# Editing a minibinder against CcmA

The target is CcmA from Bacteroidota, an integral membrane protein involved in cell shape determination.

Target sequence: MFGSKNEKTTGNNAAPSANSSNSIVDGTHIKGDIVASNDIRIDGTLIGKLDCKGRVILGAQGKIEGDITCINAIIEGTFTGNLDVKELLTVKETGVVNGDIRCDKLFIQTGAVFNTTCTMGGQKLKPLVNKEPSQKVNN

Starting minibinder: SNSYYNNEVIFPPAGGKGKDQKVKFPKGAKLTGLHADKDTHIYTFKLEKNGKTYSLKKYIPDNDAKEAKEAMEELIEMMEKDQQ

In silico complex, binder last:
């Protein structure tokens, strides 16, 4: 009952992470590096590096290409590059993650797309199991 | 220094009932791919360890978290047998 009531006149004594977070709205395009000491939400486009000392939220319309280093991440949009998350990475059902990922725990909602890029001079994936309920994808 | 810690993958329950299904990875293994074909409901799981990649396709029509866990564990077992 005594929680913050989304009112504009209550002052700024609320928790710093909620009121002091950073936000990049849809339609903003950044080429460069962002260093954030607080949580950040990206709904626009970033090409470059994001170094966050807290939580990164990539919104469903957001796109990041490059490197992310953070403590926790929630991916609802499209990320390509290197994602270094010290604790929890959550990939929501709309999320697309391409590239290299490092994290302690990985939450993946079904429906998400999770791919790693590996450029080692043409190495190929090896199939392990050939028991499929339908035809192989190789026509 | 171990830069790649995909120690655990967690599948939340579909449909709101049940518990999270957790898969613990052996040392040096990492998840490199997971996606589902929306038309066929065939999931593709990919792992990597020691420069080798492993893949498994599994039919999971209800996005069931237990089946996703079991598929991932099957792929881990296949990988471990290949690497001894």

Every structure here, and every verdict on whether an edit helps or harms binding, comes from computation rather than measurement.

## S3K, F11E and L75K

The starting binder has no reliable placement, so its contacts are unknown. What happens when loop residue S3, strand residue F11 and helix residue L75 all become charged?

Predicted binding is reduced, and the placement stays uncertain. Losing two hydrophobic side chains may be costly, but no contacts show this.

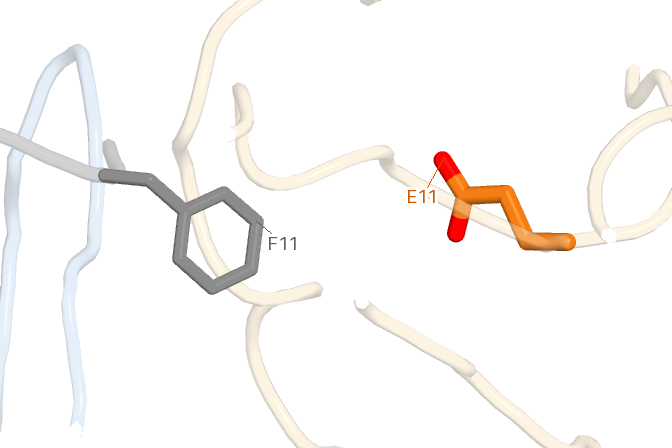
F11E, with no target residue near enough to draw; close-ups show old side chains in gray, new ones in orange and target residues in blue. In every panel, a dashed line is a polar contact in that particular model; some don't hold up in repeat predictions, and the text doesn't count them.

## H35Q and K57E

Neither H35 in the binder's third strand nor K57 in its fifth has a known partner. Do a polar swap and a charge reversal matter?

Predicted binding is essentially unchanged. The candidate still lacks a dependable pose, so the parent sequence stays.

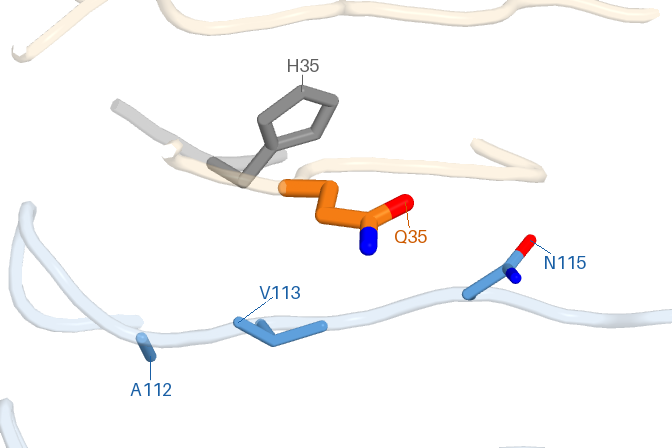
H35Q with target A112, V113 and N115.

## L31E and Y59L

Binder L31 and Y59 lie in those same strands, also without assigned contacts. How do glutamate and leucine fare there?

The pair is predicted to impair binding. No clear interface emerges to explain why.

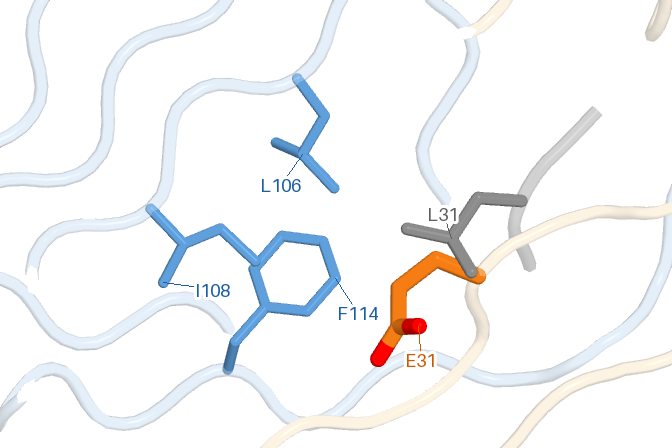
L31E with target L106, I108 and F114.

## L31H and Y54A

What if binder L31 becomes histidine while Y54, in the fifth strand and likewise without known contacts, shrinks to alanine?

Predicted affinity decreases, with docking still unresolved. Position 31 may disfavor polar side chains, though both substitutions there come with a lost tyrosine.

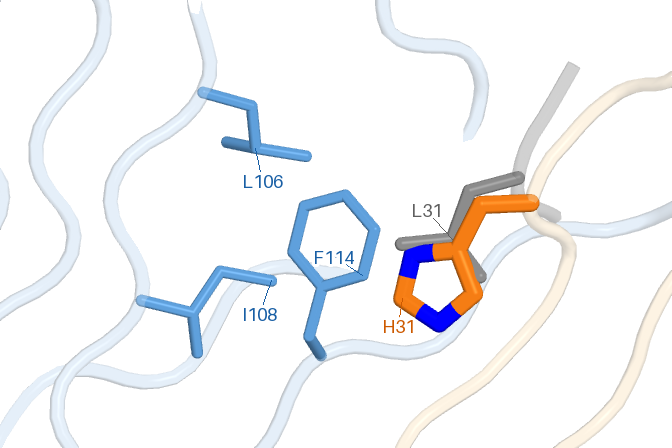
L31H with target L106, I108 and F114.

## G33S, Y43K and Y59N

These binder residues occupy the third, fourth and fifth strands, with no established partners. What comes of giving each a non-aromatic, polar side chain?

The result is a predicted loss. Removing two aromatic rings might weaken the fold, but the candidate has no trustworthy pose to interpret.

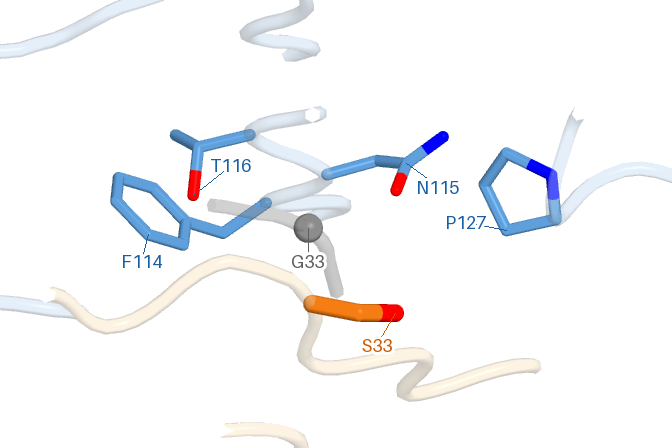
G33S with target F114, N115, T116 and P127.

## N7K and E74D

The contacts of binder N7, in a loop, and E74, in the helix, are undetermined. What do an added positive charge and a shorter acid do?

They are predicted to be tolerated. Binding geometry remains uncertain, and neither edit is kept.

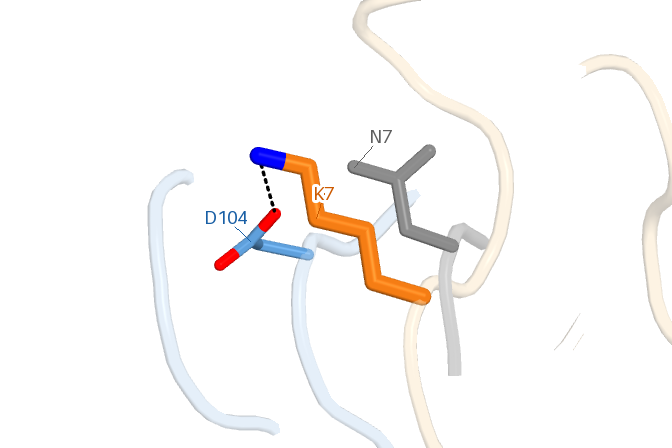
N7K with target D104.

## S3W and T32Y

How does the binder respond to large aromatics at loop residue S3 and strand residue T32, neither of which has a known partner?

Predicted binding is reduced. The added bulk yields no convincing interface, and the cause is unclear.

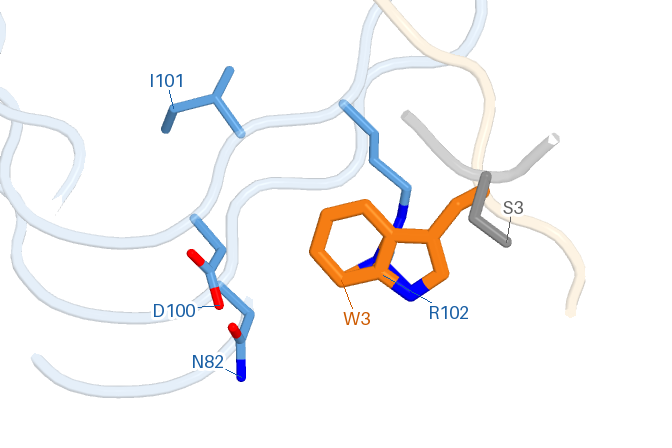
S3W with target N82, D100, I101 and R102.

## N6F and I10Q

Binder N6 sits in a loop and I10 in the first strand, both without defined contacts. What if the loop becomes more hydrophobic and the strand more polar?

The combination is predicted to be damaging. Glutamine favors strands less than isoleucine does, a possible factor that the unsettled pose cannot confirm.

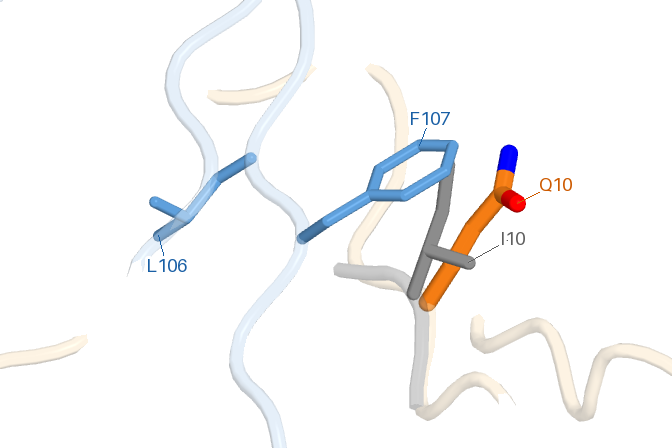
I10Q with target L106 and F107.

## L31I and G33H

Binder L31 and G33, in the third strand, still have no assigned partners. What follows from placing isoleucine and histidine there?

Predicted affinity increases greatly, and a defined pose appears. Binder I31 rests against target F114 and forms a backbone hydrogen bond to T116, while binder H33 hydrogen-bonds to target N115. Isoleucine's branching probably steadies the strand, and histidine supplies a polar group that glycine lacks. Their contributions cannot be separated, and both enter the parent sequence.

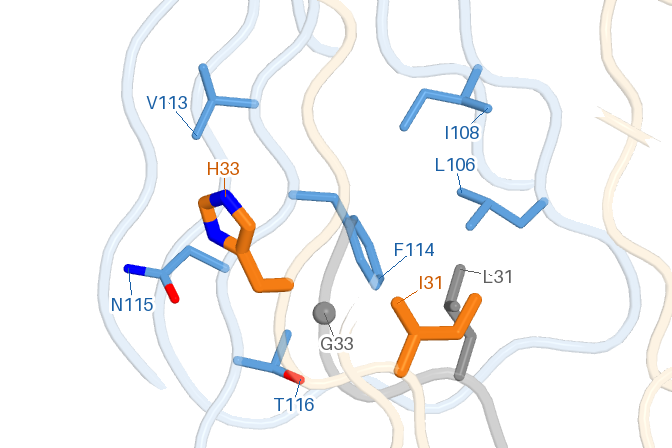
L31I and G33H with target L106, I108, V113, F114, N115 and T116.

## E8R, D20G and Y54L

Binder E8, in the first strand, pairs its backbone with target D104 and L106 and forms a salt bridge with K105. Binder D20 grazes target F107, while Y54 has no lasting contact. How do arginine, glycine and leucine compare?

The predicted loss is large, and the defined pose disappears. Repulsion between binder R8 and target K105 is plausible, although the other edits may contribute.

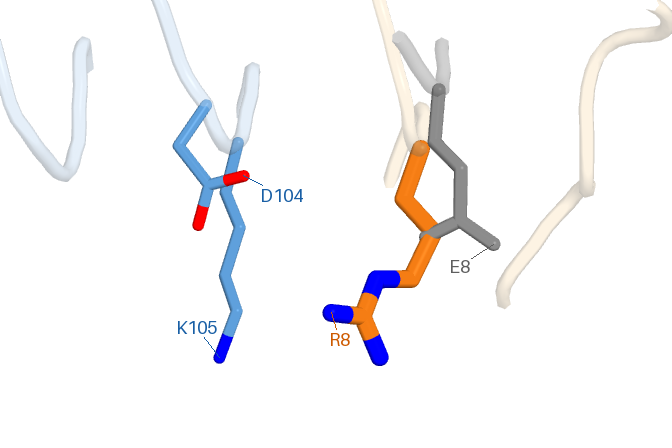
E8R with target D104 and K105.

## N6H

Binder loop residue N6 only brushes target D104 and K105. What does a histidine ring do here?

It is predicted to impair binding. H6 reaches target I101, C103 and F114, and binder N7 gains hydrogen bonds to target D104. However, the binder moves, and its I31 loses the backbone bond to target T116. The new contacts apparently fail to repay that disturbance.

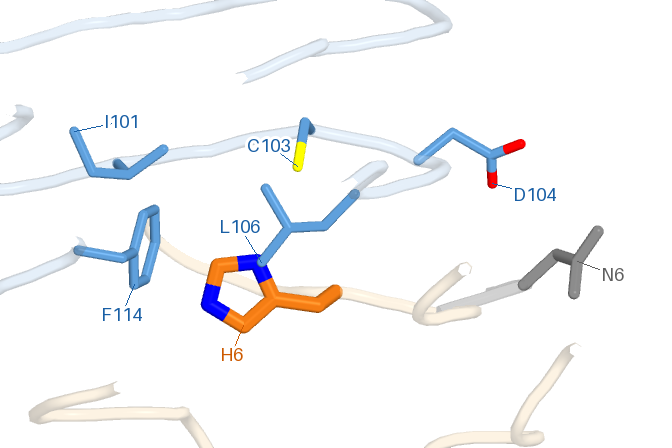
N6H with target I101, C103, D104, L106 and F114.

## I10Y and G51L

Binder I10 pairs its backbone with target L106 and I108 and lies against F107, while loop residue G51 makes no consistent contact. What is the effect of enlarging both?

Predicted affinity decreases sharply. Y10 keeps the same partners and L51 skims target M120, but the binder repositions. Although its Y43 now meets target T110, its A36 loses target T110 and G111, and its K38 loses a salt bridge to target E93. Either edit could be unseating these distant contacts.

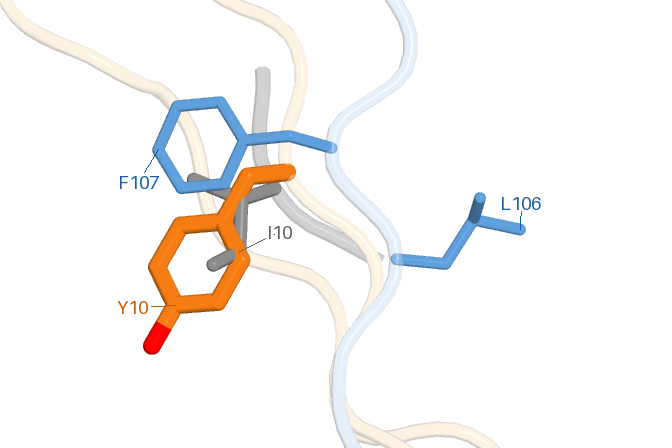
I10Y with target L106 and F107.

## E8D, T32N and M72F

Binder E8 engages target D104, K105 and L106, and binder T32 pairs its backbone with target T116. Helix residue M72 has no regular target partner. What do aspartate, asparagine and phenylalanine bring?

Predicted binding is improved, and all three edits are carried forward. D8 retains only the backbone pairing with target L106, N32 adds a hydrogen bond to the target's T116 backbone, and F72 remains outside the interface. In the adjusted pose, binder N7, H33 and H35 gain contacts with target M120, the F114 backbone and G111, respectively. These additions may outweigh the lost salt bridge, but no edit can be credited alone.

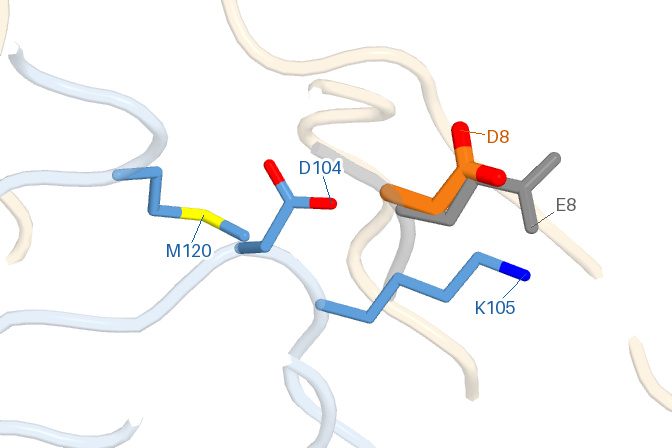
E8D with target D104, K105 and M120.

## Y43W

Binder Y43, in the fourth strand, makes only glancing contact with target T110. How does tryptophan perform?

It brings a large predicted gain and joins the parent sequence. W43 settles against target T110, probably because its broader ring covers that loop residue better. Binder D8 also gains a salt bridge with target K105, while binder H35 loses contact with target V113.

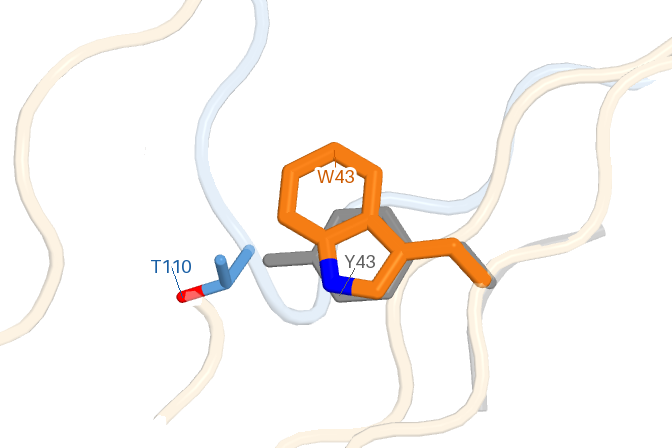
Y43W with target T110.

## I31P and N32T

Binder I31 nestles against target F114 and M120, with backbone bonds to T116 and C118. Binder N32 also bonds to the target's T116 backbone. What happens with proline and threonine in their places?

Predicted binding is greatly reduced. P31 keeps only target F114, and T32 keeps only its backbone pairing. The binder shifts, gaining contacts with target F107 and V113, but its N7, V9 and F25 all leave target M120. Proline has no backbone NH to donate, which likely disrupts the strand pairing.

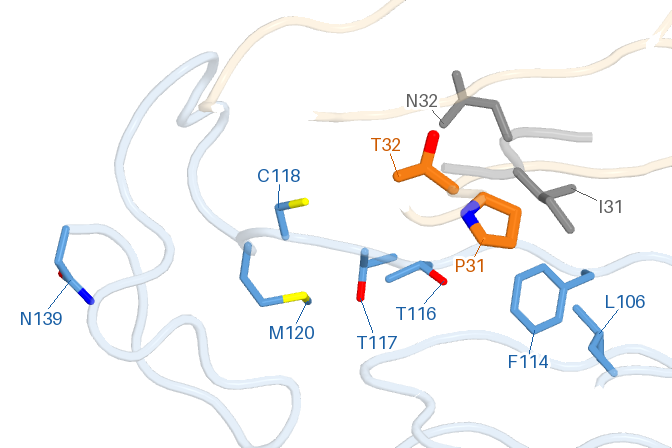
I31P and N32T with target L106, F114, T116, T117, C118, M120 and N139.

## L34G, K38Y and K46R

Binder L34 lies against target I108 and F114 and pairs with the F114 backbone. Binder K38, in a loop, forms a salt bridge with target E93 and touches T110 and G111, while K46 has no persistent contact. How does this trio of edits fare?

It is predicted to be severely damaging, leaving no reliable pose. Glycine removes a hydrophobic anchor and tyrosine removes a complementary charge, so either could be responsible.

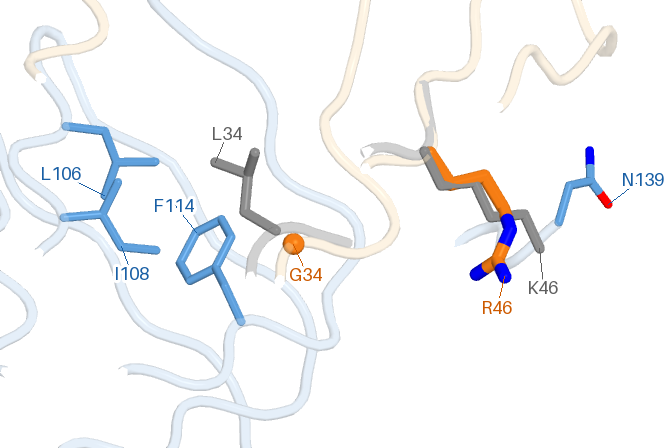
L34G and K46R with target L106, I108, F114 and N139.

## N7H, A29Y and I31M

Binder N7 bonds to the target's D104 backbone and touches M120. Binder A29 grazes target C118, and I31 engages target F114, T116, C118 and M120. What do histidine, tyrosine and methionine change?

Predicted affinity decreases steeply. H7 bonds to the target's C103 backbone instead, Y29 finds no stable partner, and M31 gains target L106 but loses C118 and M120. As the binder moves, its D20 meets target F107, but its V9 leaves target M120 and its K30 leaves target T117 and C118. Flexible methionine may hold the strand less well than isoleucine, though the edits are not tested separately.

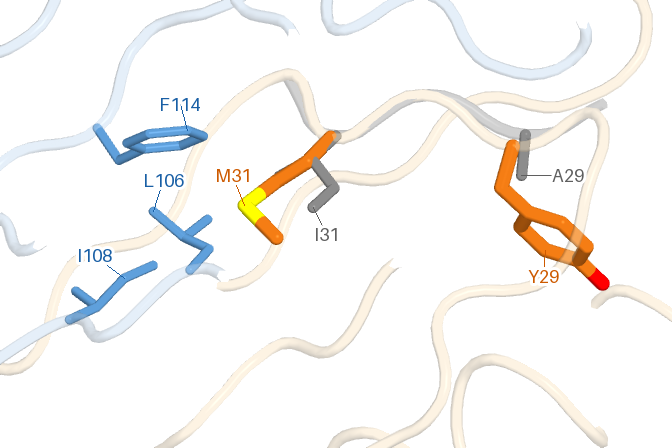
I31M and A29Y with target L106, I108 and F114.

## What this target wants

The best design carries E8D, L31I, T32N, G33H, Y43W and M72F, with a confidently modelled interface and far better predicted binding than the start.

Final sequence: SNSYYNNDVIFPPAGGKGKDQKVKFPKGAKINHLHADKDTHIWTFKLEKNGKTYSLKKYIPDNDAKEAKEAFEELIEMMEKDQQ

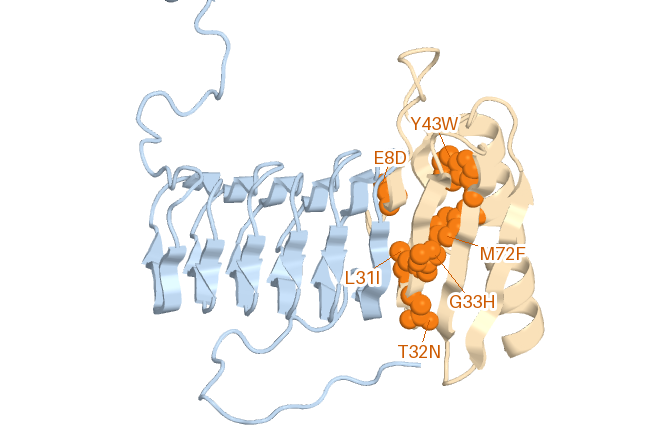
The whole final complex, with the target pale blue, the binder pale orange and side chains that differ from the start as orange spheres.

The predictions favor backbone pairing along two stretches of the target: binder D8 and I10 with target L106 and I108, and binder positions 31 to 36 with target G111 to C118. Hydrophobic side chains accompany this pairing. Binder I31 and L34 cover target F114, binder I10 meets target F107, and binder V9, F25 and I31 gather around target M120.

Polar binder residues complete the modelled interface, with an acid at 8 for target K105, lysine at 38 for target E93, asparagine at 32 for the target's T116 backbone and histidine at 33 for target N115. Tryptophan at binder position 43, against target T110, is the only edit predicted to be advantageous in isolation.

The predictions disfavor histidine at binder position 6 and, on evidence from combined edits, arginine at 8, glutamine or tyrosine at 10, proline, methionine or polar residues at 31, glycine at 34 and tyrosine at 38. They also caution against new contacts that come at the expense of the strand pairing.